The target was a DUF2846 domain-containing protein from Flavobacteriaceae. Its site combined loops bearing hydrophobic side chains with a helical stretch rich in lysine and arginine.

Target sequence: MKKSLLLLIVLIQSTLAFAQPPAETSTVYFTRANALGALINFTYFDGEEAIGKFNGLGYFVYECEPGKHLFWARSENKSFVEADLKAGGTYLIDVVPKMGGLKASVRLIPVNVSDYKMKRIQKLVTRQEAKTFTEEELEEIQTDMAEVIARGMENYEKMQEKGKDVKQLHAEMTITEEDLLFEKKSKK

Starting design, an 87-residue helical minibinder: NEELRRLFWEATMVIEEALDRADDSGDDDESDEILAILDASARRGGNEDSVIEAMGSLASVFASKGNDEAAEELLRLIRLIRRVRAQ

Here is the predicted structure of the unmutated complex.
């Protein structure tokens, strides 16, 4: 980008910041804290966009616009969560593998921390670094799984036509940084 | 290969059960070590070879903690996996 264009963009943003409220995003943790089927990749989407893919235990942190989202994951099956996210809110979706014959099924669970077992998630988030995905990696998933994405969205549309219940991540189901802390053994 | 997938699946069931036991007993050192071995496997690509190596390391951890049943089962699964892969 030319130096003069970059300077103009910075000046415009500075002026607008004084005249309008700051932009806020929403944050969603996706945690895979269960070792079952550890060789199986789960692939994650926000609507038609690939947002991650990994196998084994781990987590990633997804920043996005507030408001309505369709989060889903694919392995042997597909699992969907409708979300309505507050600006500045932080949320948690736990990714639970389940036995499905010879392959892992995936279930996305929107978490309310008051009624969910948090210890393993807390250990995962406290002790590991979040997985990250480059733009190139996400574009590759997008291309390689274009037909999977199309079928996933068709499946979701059919669920809506049939009036099937879809799990909900409600705007009030926020979490705090304290909810993700794991206390060391020597202090507990 | 369906038999191979079943054997790896069985291995992950042994590992998950051991993690649950470590969490329930409050043995944070054991669960941290199990998680570290699994994380290292994932960082090496999370392929069959890295998982077999992780299974061996986990068997050693389980034996050192007195979980001989889990250790022996992982060693048995490693032997079966290697046999199936050689076919």
């Amino acid at each position: 980008m030319k130096k003069s264009l970059l300077l103009l963009i910075v000046l415009i943003q500075s002026t607008l910041a004084f005249a309008q409220p700051p932009a806020e995003t929403s944050t969603v943790y996706f945690t895979r804290a269960n070792a079952l089927g550890a060789l199986i990749n789960f692939t994650y989407f926000d609507g038609e966009e690939a947002i991650g893919k990994f196998n084994g235990l781990g987590y990633f942190v997804y920043e996005c616009e507030p408001g309505k989202h369709l989060f889903w994951a694919r392995s042997e099956n597909k699992s969907f969560v409708e979300a309505d996210l507050k600006a500045g809110g932080t949320y948690l979706i736990d990714v639970v593998p389940k036995m499905g014959g010879l392959k892992a099924s995936v279930r996305l669970i929107p978490v309310n921390v008051s009624d969910y077992k948090m210890k393993r998630i807390q250990k995962l988030v406290t002790r590991q670094e979040a997985k990250t995905f480059t733009e190139e990696e996400l574009e590759e998933i997008q291309t390689d799984m274009a037909e999977v994405i199309a079928r996933g969205m068709e499946n979701y549309e059919k669920m809506q036509e049939k009036g099937k219940d879809v799990k909900q991540l409600h705007a009030e189901m926020t979490i705090t940084e304290e909810d993700l802390l794991f206390e060391k053994k020597s202090k507990k | 290969n369906e038999e191979l997938r079943r054997l790896f699946w069985e291995a992950t069931m042994v590992i998950e059960e051991a993690l649950d036991r470590a969490d329930d007993s409050g043995d944070d050192d054991e669960s941290d070590e199990i998680l570290a071995i699994l994380d290292a496997s994932a960082r090496r690509g999370g392929n069959e070879d890295s998982v077999i190596e992780a299974m061996g390391s986990l068997a050693s951890v389980f034996a050192s903690k007195g979980n001989d049943e889990a250790a022996e089962e992982l060693l048995r699964l490693i032997r079966l996996i290697r046999r199936v892969r050689a076919q």

Every structure and outcome here was computed rather than measured. Each trial was compared with the parent, meaning the best design up to that point.

## Trial 1: G46S, N47Y

In a binder loop, G46 made a backbone hydrogen bond to target N55, and N47 grazed target L39. Following these changes, the binder was predicted to bind more weakly. Y47 still only brushed L39, while S46 held no steady contact. The loop may have needed glycine's backbone freedom, though neither change was tested alone.

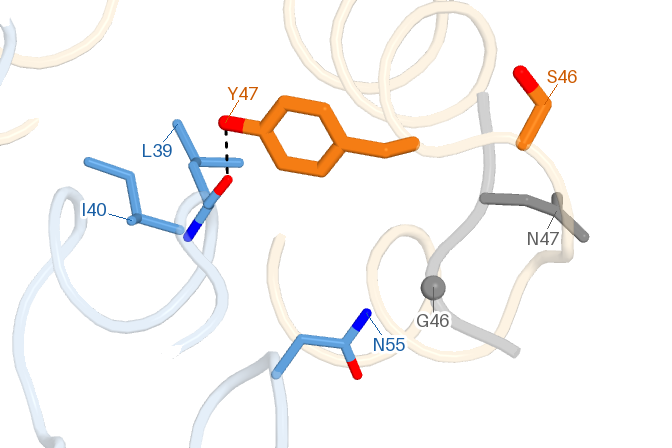
G46S and N47Y near target L39, I40 and N55, with old side chains gray, new ones orange and target residues blue. Each close-up shows one of several predicted models, with close polar atoms joined by dashes; the text follows the consensus of the predictions, so the two can differ.

## Trial 2: D24F, L38K, E48D

Binder D24 formed a salt bridge with target K117, L38 rested against target L57, and E48 skimmed target L39. I'd call this set a heavy loser for predicted binding. No reliable pose emerged. One suspect was K38, which put a positive charge at a hydrophobic contact near a basic helix.

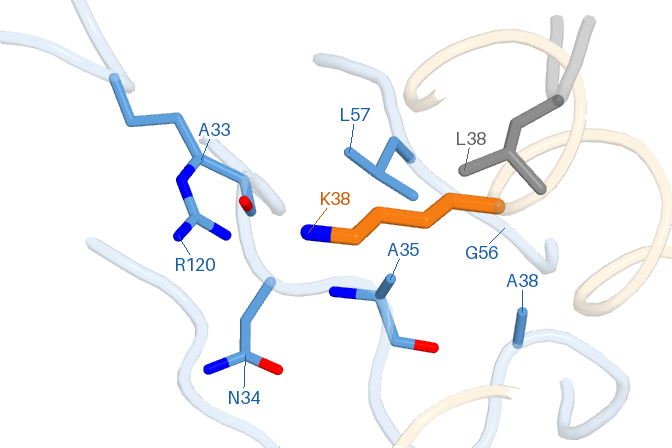
L38K overlaid on the parent's pose, near target A35, L57 and R120.

## Trial 3: W9F, T12G

On helix 1, W9 lay against target L36, G37, M99 and A104, while T12 packed along target L36 to A38 and hydrogen-bonded to G37's backbone. This variant was a weaker predicted binder than the parent. F9 kept similar packing, but G12 hardly reached the target, so losing the threonine side chain seemed the likelier cost.

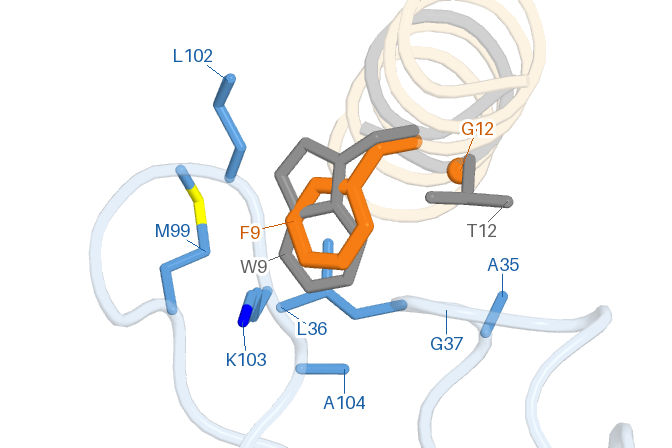
W9F and T12G beside target L36, G37 and M99.

## Trial 4: R5E, L38H

Binder R5 sat near the like-charged target K103, and L38 contacted target L57. With both changes in place, predicted binding fell. E5 found no steady partner, while H38 still met L57. Histidine's polar ring perhaps suited that leucine less well, but the contacts didn't settle it.

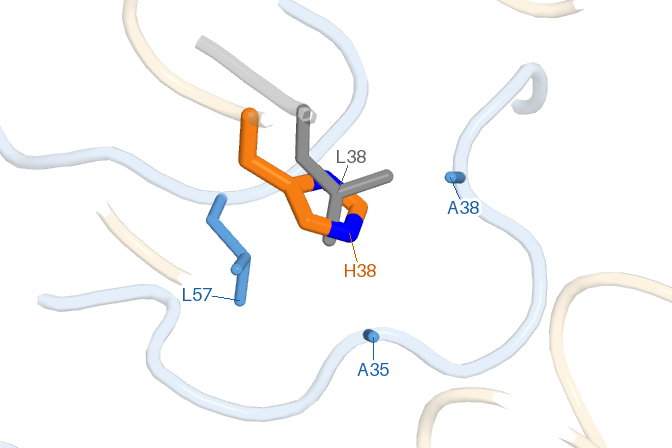
L38H beside target A35, A38 and L57.

## Trial 5: T12S, E16H

Binder T12 bonded to target G37's backbone, while E16 hydrogen-bonded to target N34 and A35's backbone and paired with target R120. This pair was worth a look because it impaired modelled binding. S12 kept its hydrogen bond, but H16 retained only the one to N34 and lost the salt bridge. Histidine probably couldn't replace a carboxylate linking the target's loop and helix.

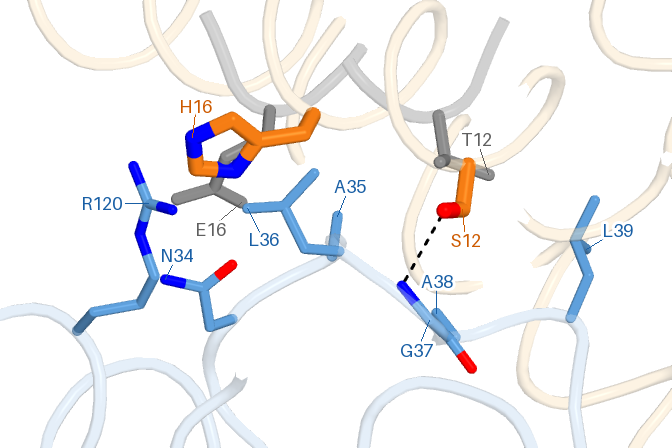
T12S and E16H near target N34, G37 and R120.

## Trial 6: D28F, N47Y

Binder D28 formed salt bridges with target K119 and K123 and touched F182 and K185, while N47 brushed target L39. After these changes, predicted binding was far weaker, and the binder couldn't be placed reliably. A phenyl ring plausibly fitted poorly among lysines, although N47Y may have contributed.

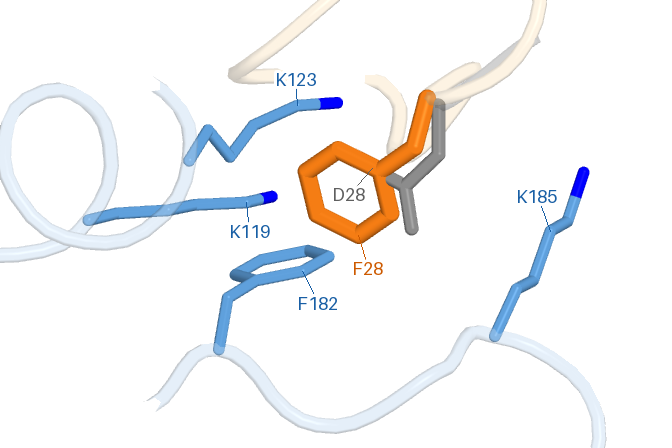
D28F overlaid on the parent's pose, near target K119, K123 and F182.

## Trial 7: L35P, D39I

On helix 2, L35 lightly touched target L57 and Q128, and D39 leaned on Q128. I'd call this pair a big loser for computed binding. There was no trustworthy pose to inspect. Proline lacks the backbone NH that helical hydrogen bonding needs, so it may have distorted helix 2.

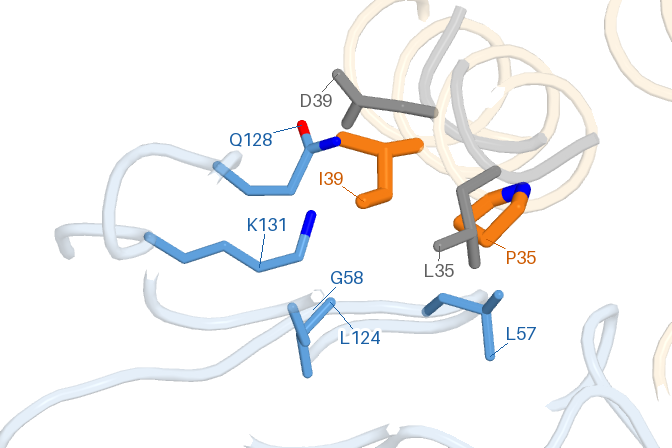
L35P and D39I near target L57, L124 and Q128.

## Trial 8: T12S, L35M

Binder T12 sat against target L36 to A38, while L35 scarcely reached target L57 and Q128. This variant was a far stronger predicted binder and became the parent. S12 kept the bond to target G37, and M35 nestled against target L57, R120, K123 and L124. Methionine's flexible reach probably filled space that leucine had left open, though the changes came together.

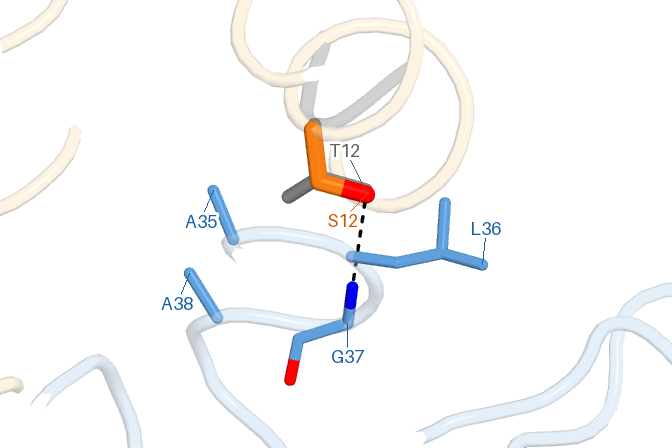
T12S beside target L36, G37 and A38.

## Trial 9: M13E, S31T, A42Q

Binder M13 contacted target L36 and M99, S31 hydrogen-bonded to target K123, and A42 grazed target K131. With these changes in place, predicted binding rose, and all three were carried forward. E13 still touched L36, and T31 packed against K123. Q42 hydrogen-bonded to the side chain and backbone of target N55, which alanine's methyl couldn't do, making it a plausible source of the gain.

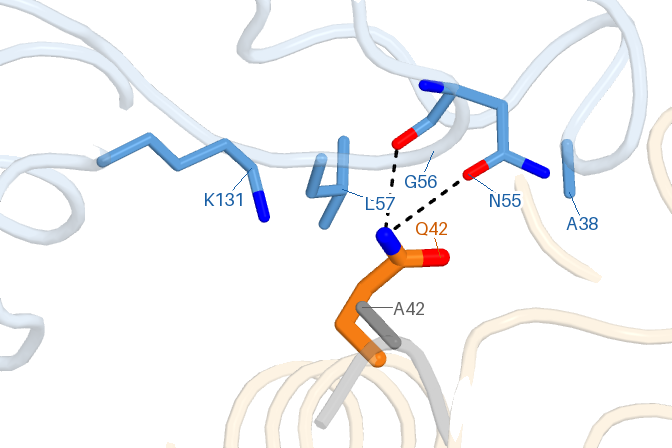
A42Q near target N55, L57 and K131.

## Trial 10: W9N, V51F

Binder W9 covered a broad patch including target L36, I40 and M99, and V51 on helix 3 touched target L39. The pair was worth a look because it improved predicted binding, giving a new parent. N9 kept M99 and hydrogen-bonded to target L102's backbone, while F51 spanned target A38 and L39. Binder E2 and R6 gained packing against L102, and S12's bond shifted to target A38. Together, these may have outweighed tryptophan's lost surface.

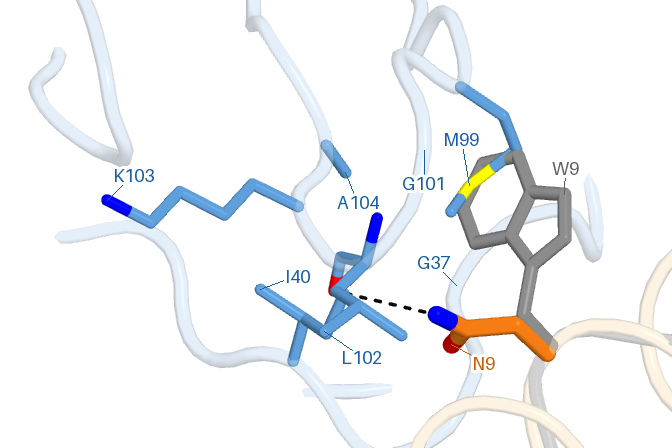
W9N near target M99, L102 and A104.

## Trial 11: R6S, E16L

Binder R6 rested on target L102, and E16 linked target N34, A35 and R120. Following these changes, modelled binding was weaker. S6 barely reached L102, and L16 kept some packing but no hydrogen bonds or salt bridge. As with histidine, the missing carboxylate was a likely cause.

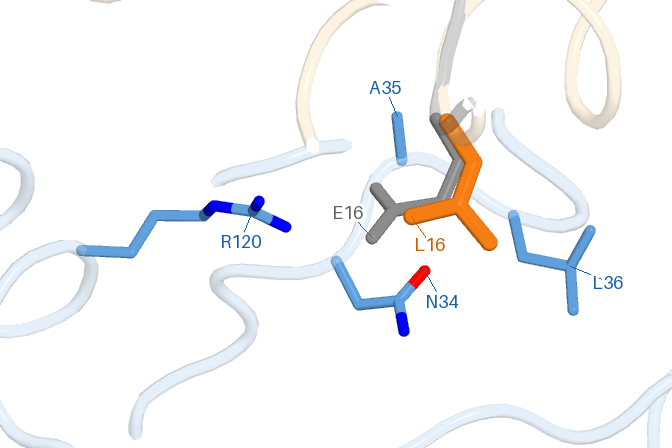
E16L among target N34, A35, L36 and R120.

## Trial 12: D39R, N47I

Binder D39 contacted target Q128, and N47 skimmed target L39. I'd call these changes a major loss for predicted binding. Without a dependable pose the cause stayed uncertain, but arginine may have been repelled by the target's basic residues around Q128.

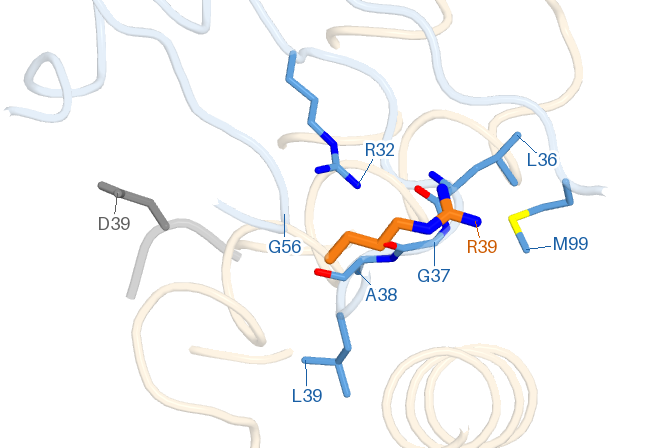
D39R overlaid on the parent's pose, with target R32, L36 and G56.

## Trial 13: R5E, R6M, S12T

Binder R5 brushed target L102, R6 packed against it, and S12 touched target L36 and bonded to A38's backbone. The variant was predicted to bind about as well as the parent and wasn't kept. E5 grazed target K103, M6 retained L102, and T12 bonded to target G37's backbone. Either small hydroxyl residue apparently served at position 12.

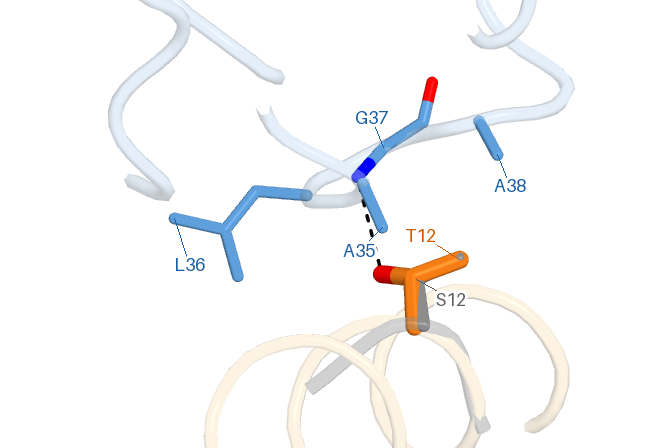
S12T beside target L36, G37 and A38.

## Trial 14: N9F, D20Q

Binder N9 touched target M99 and bonded to L102's backbone, while D20 paired with target R120. With both replaced, predicted binding stayed about level, so the parent remained. F9 packed against target L36, G37, I40 and A104, and Q20 hardly touched R120. Added packing may have offset the lost polar contacts.

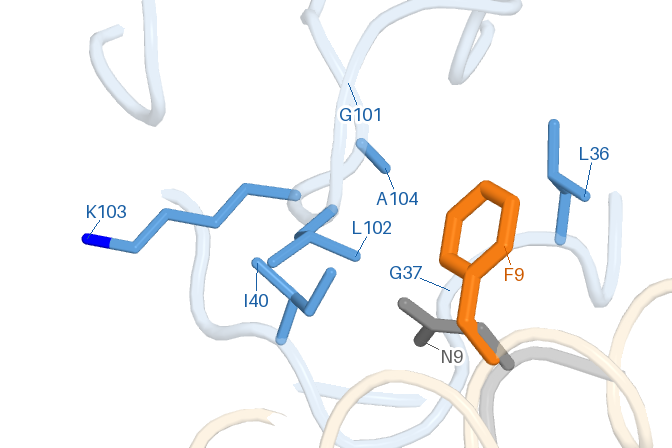
N9F near target L36, I40 and A104.

## Trial 15: D20A, M35W

Binder D20 paired with target R120, and M35 lay among target L57, R120, K123 and L124. This pair deserved a look because it impaired predicted binding. A20 lost the salt bridge, W35 traded R120 for target A33, and binder D28 lost packing against target K123 and F182. Since position 20 had tolerated glutamine, tryptophan's bulk seemed the likelier problem.

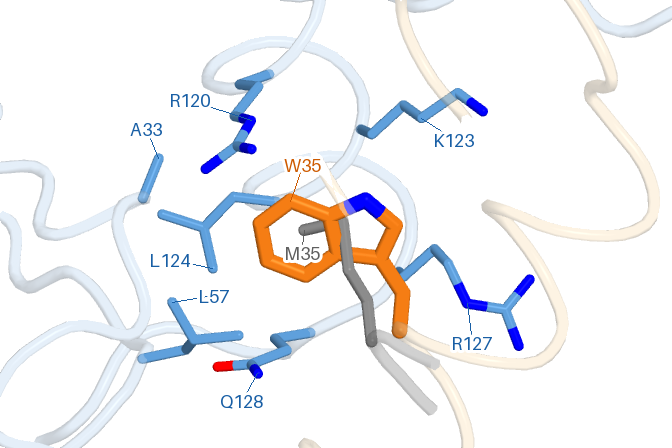
M35W among target A33, L57, K123 and L124.

## Trial 16: E2Y, D28Q

Binder E2 touched target L102, and D28 formed salt bridges with target K119 and K123. Following these changes, predicted binding was about as strong as before, and neither was kept. Y2 retained L102, while Q28 hydrogen-bonded to K123 and still contacted target F182. Polarity without charge appeared sufficient there.

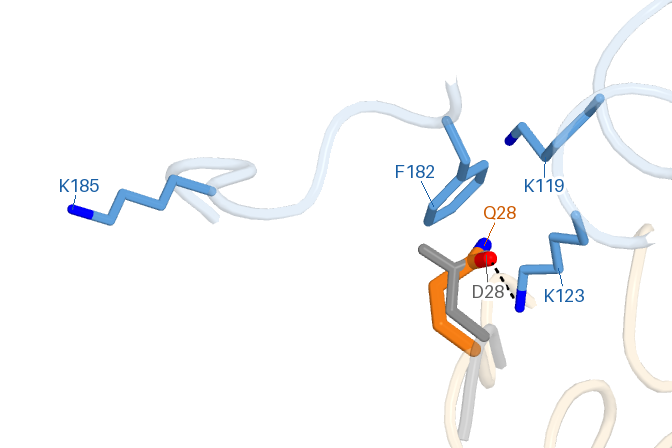
D28Q near target K119, K123 and F182.

## Trial 17: F8I, I15V, D20E

Binder F8 lay against target L39, I15 grazed target A35, and D20 paired with target R120. I'd call this set neutral for predicted binding, and the parent stood. I8 and V15 preserved their contacts, while E20 only brushed R120, again suggesting that this salt bridge was dispensable.

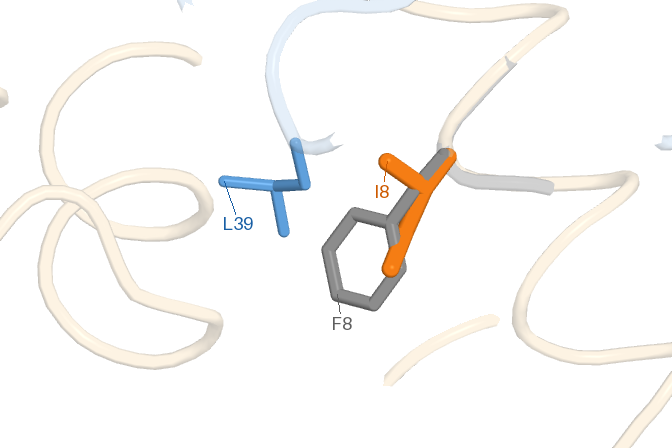
F8I beside target L39.

## The resulting design

The best design came from trial 10 and carried W9N, T12S, M13E, S31T, L35M, A42Q and V51F. It was predicted to bind far better than the start, with a confidently modelled interface.

Final sequence: NEELRRLFNEASEVIEEALDRADDSGDDDETDEIMAILDASQRRGGNEDSFIEAMGSLASVFASKGNDEAAEELLRLIRLIRRVRAQ

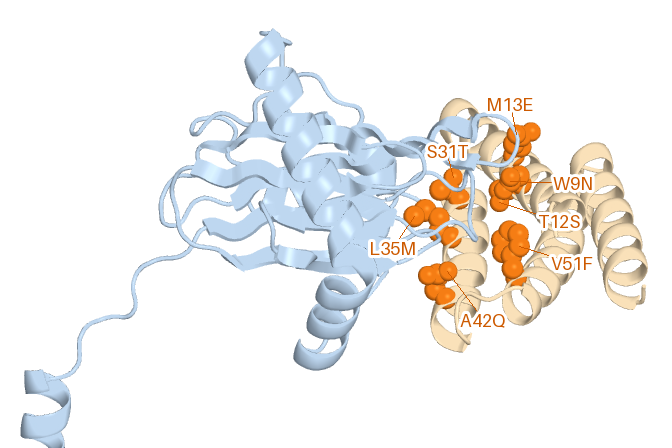
The final complex, with the target pale blue, the binder pale orange and side chains changed from the start as orange spheres.

Because changes came in groups, the preferences at single positions remained inferences. On binder helix 1, the predictions favored a small hydroxyl residue at 12 for the target's loop backbone, and glutamate at 16 to link target N34, A35 and R120. Position 9 accepted asparagine or an aromatic ring.

On helix 2, they favored a polar or acidic residue at 28, methionine at 35 between target L57 and L124, leucine at 38, aspartate left at 39, and glutamine at 42 for target N55. Beyond it, they favored glycine at 46 and phenylalanine at 51 over target A38 and L39.

They disfavored removing the hydroxyl at 12 or the carboxylate at 16, and introducing phenylalanine at 28, proline or tryptophan at 35, or positive charge at 38 or 39.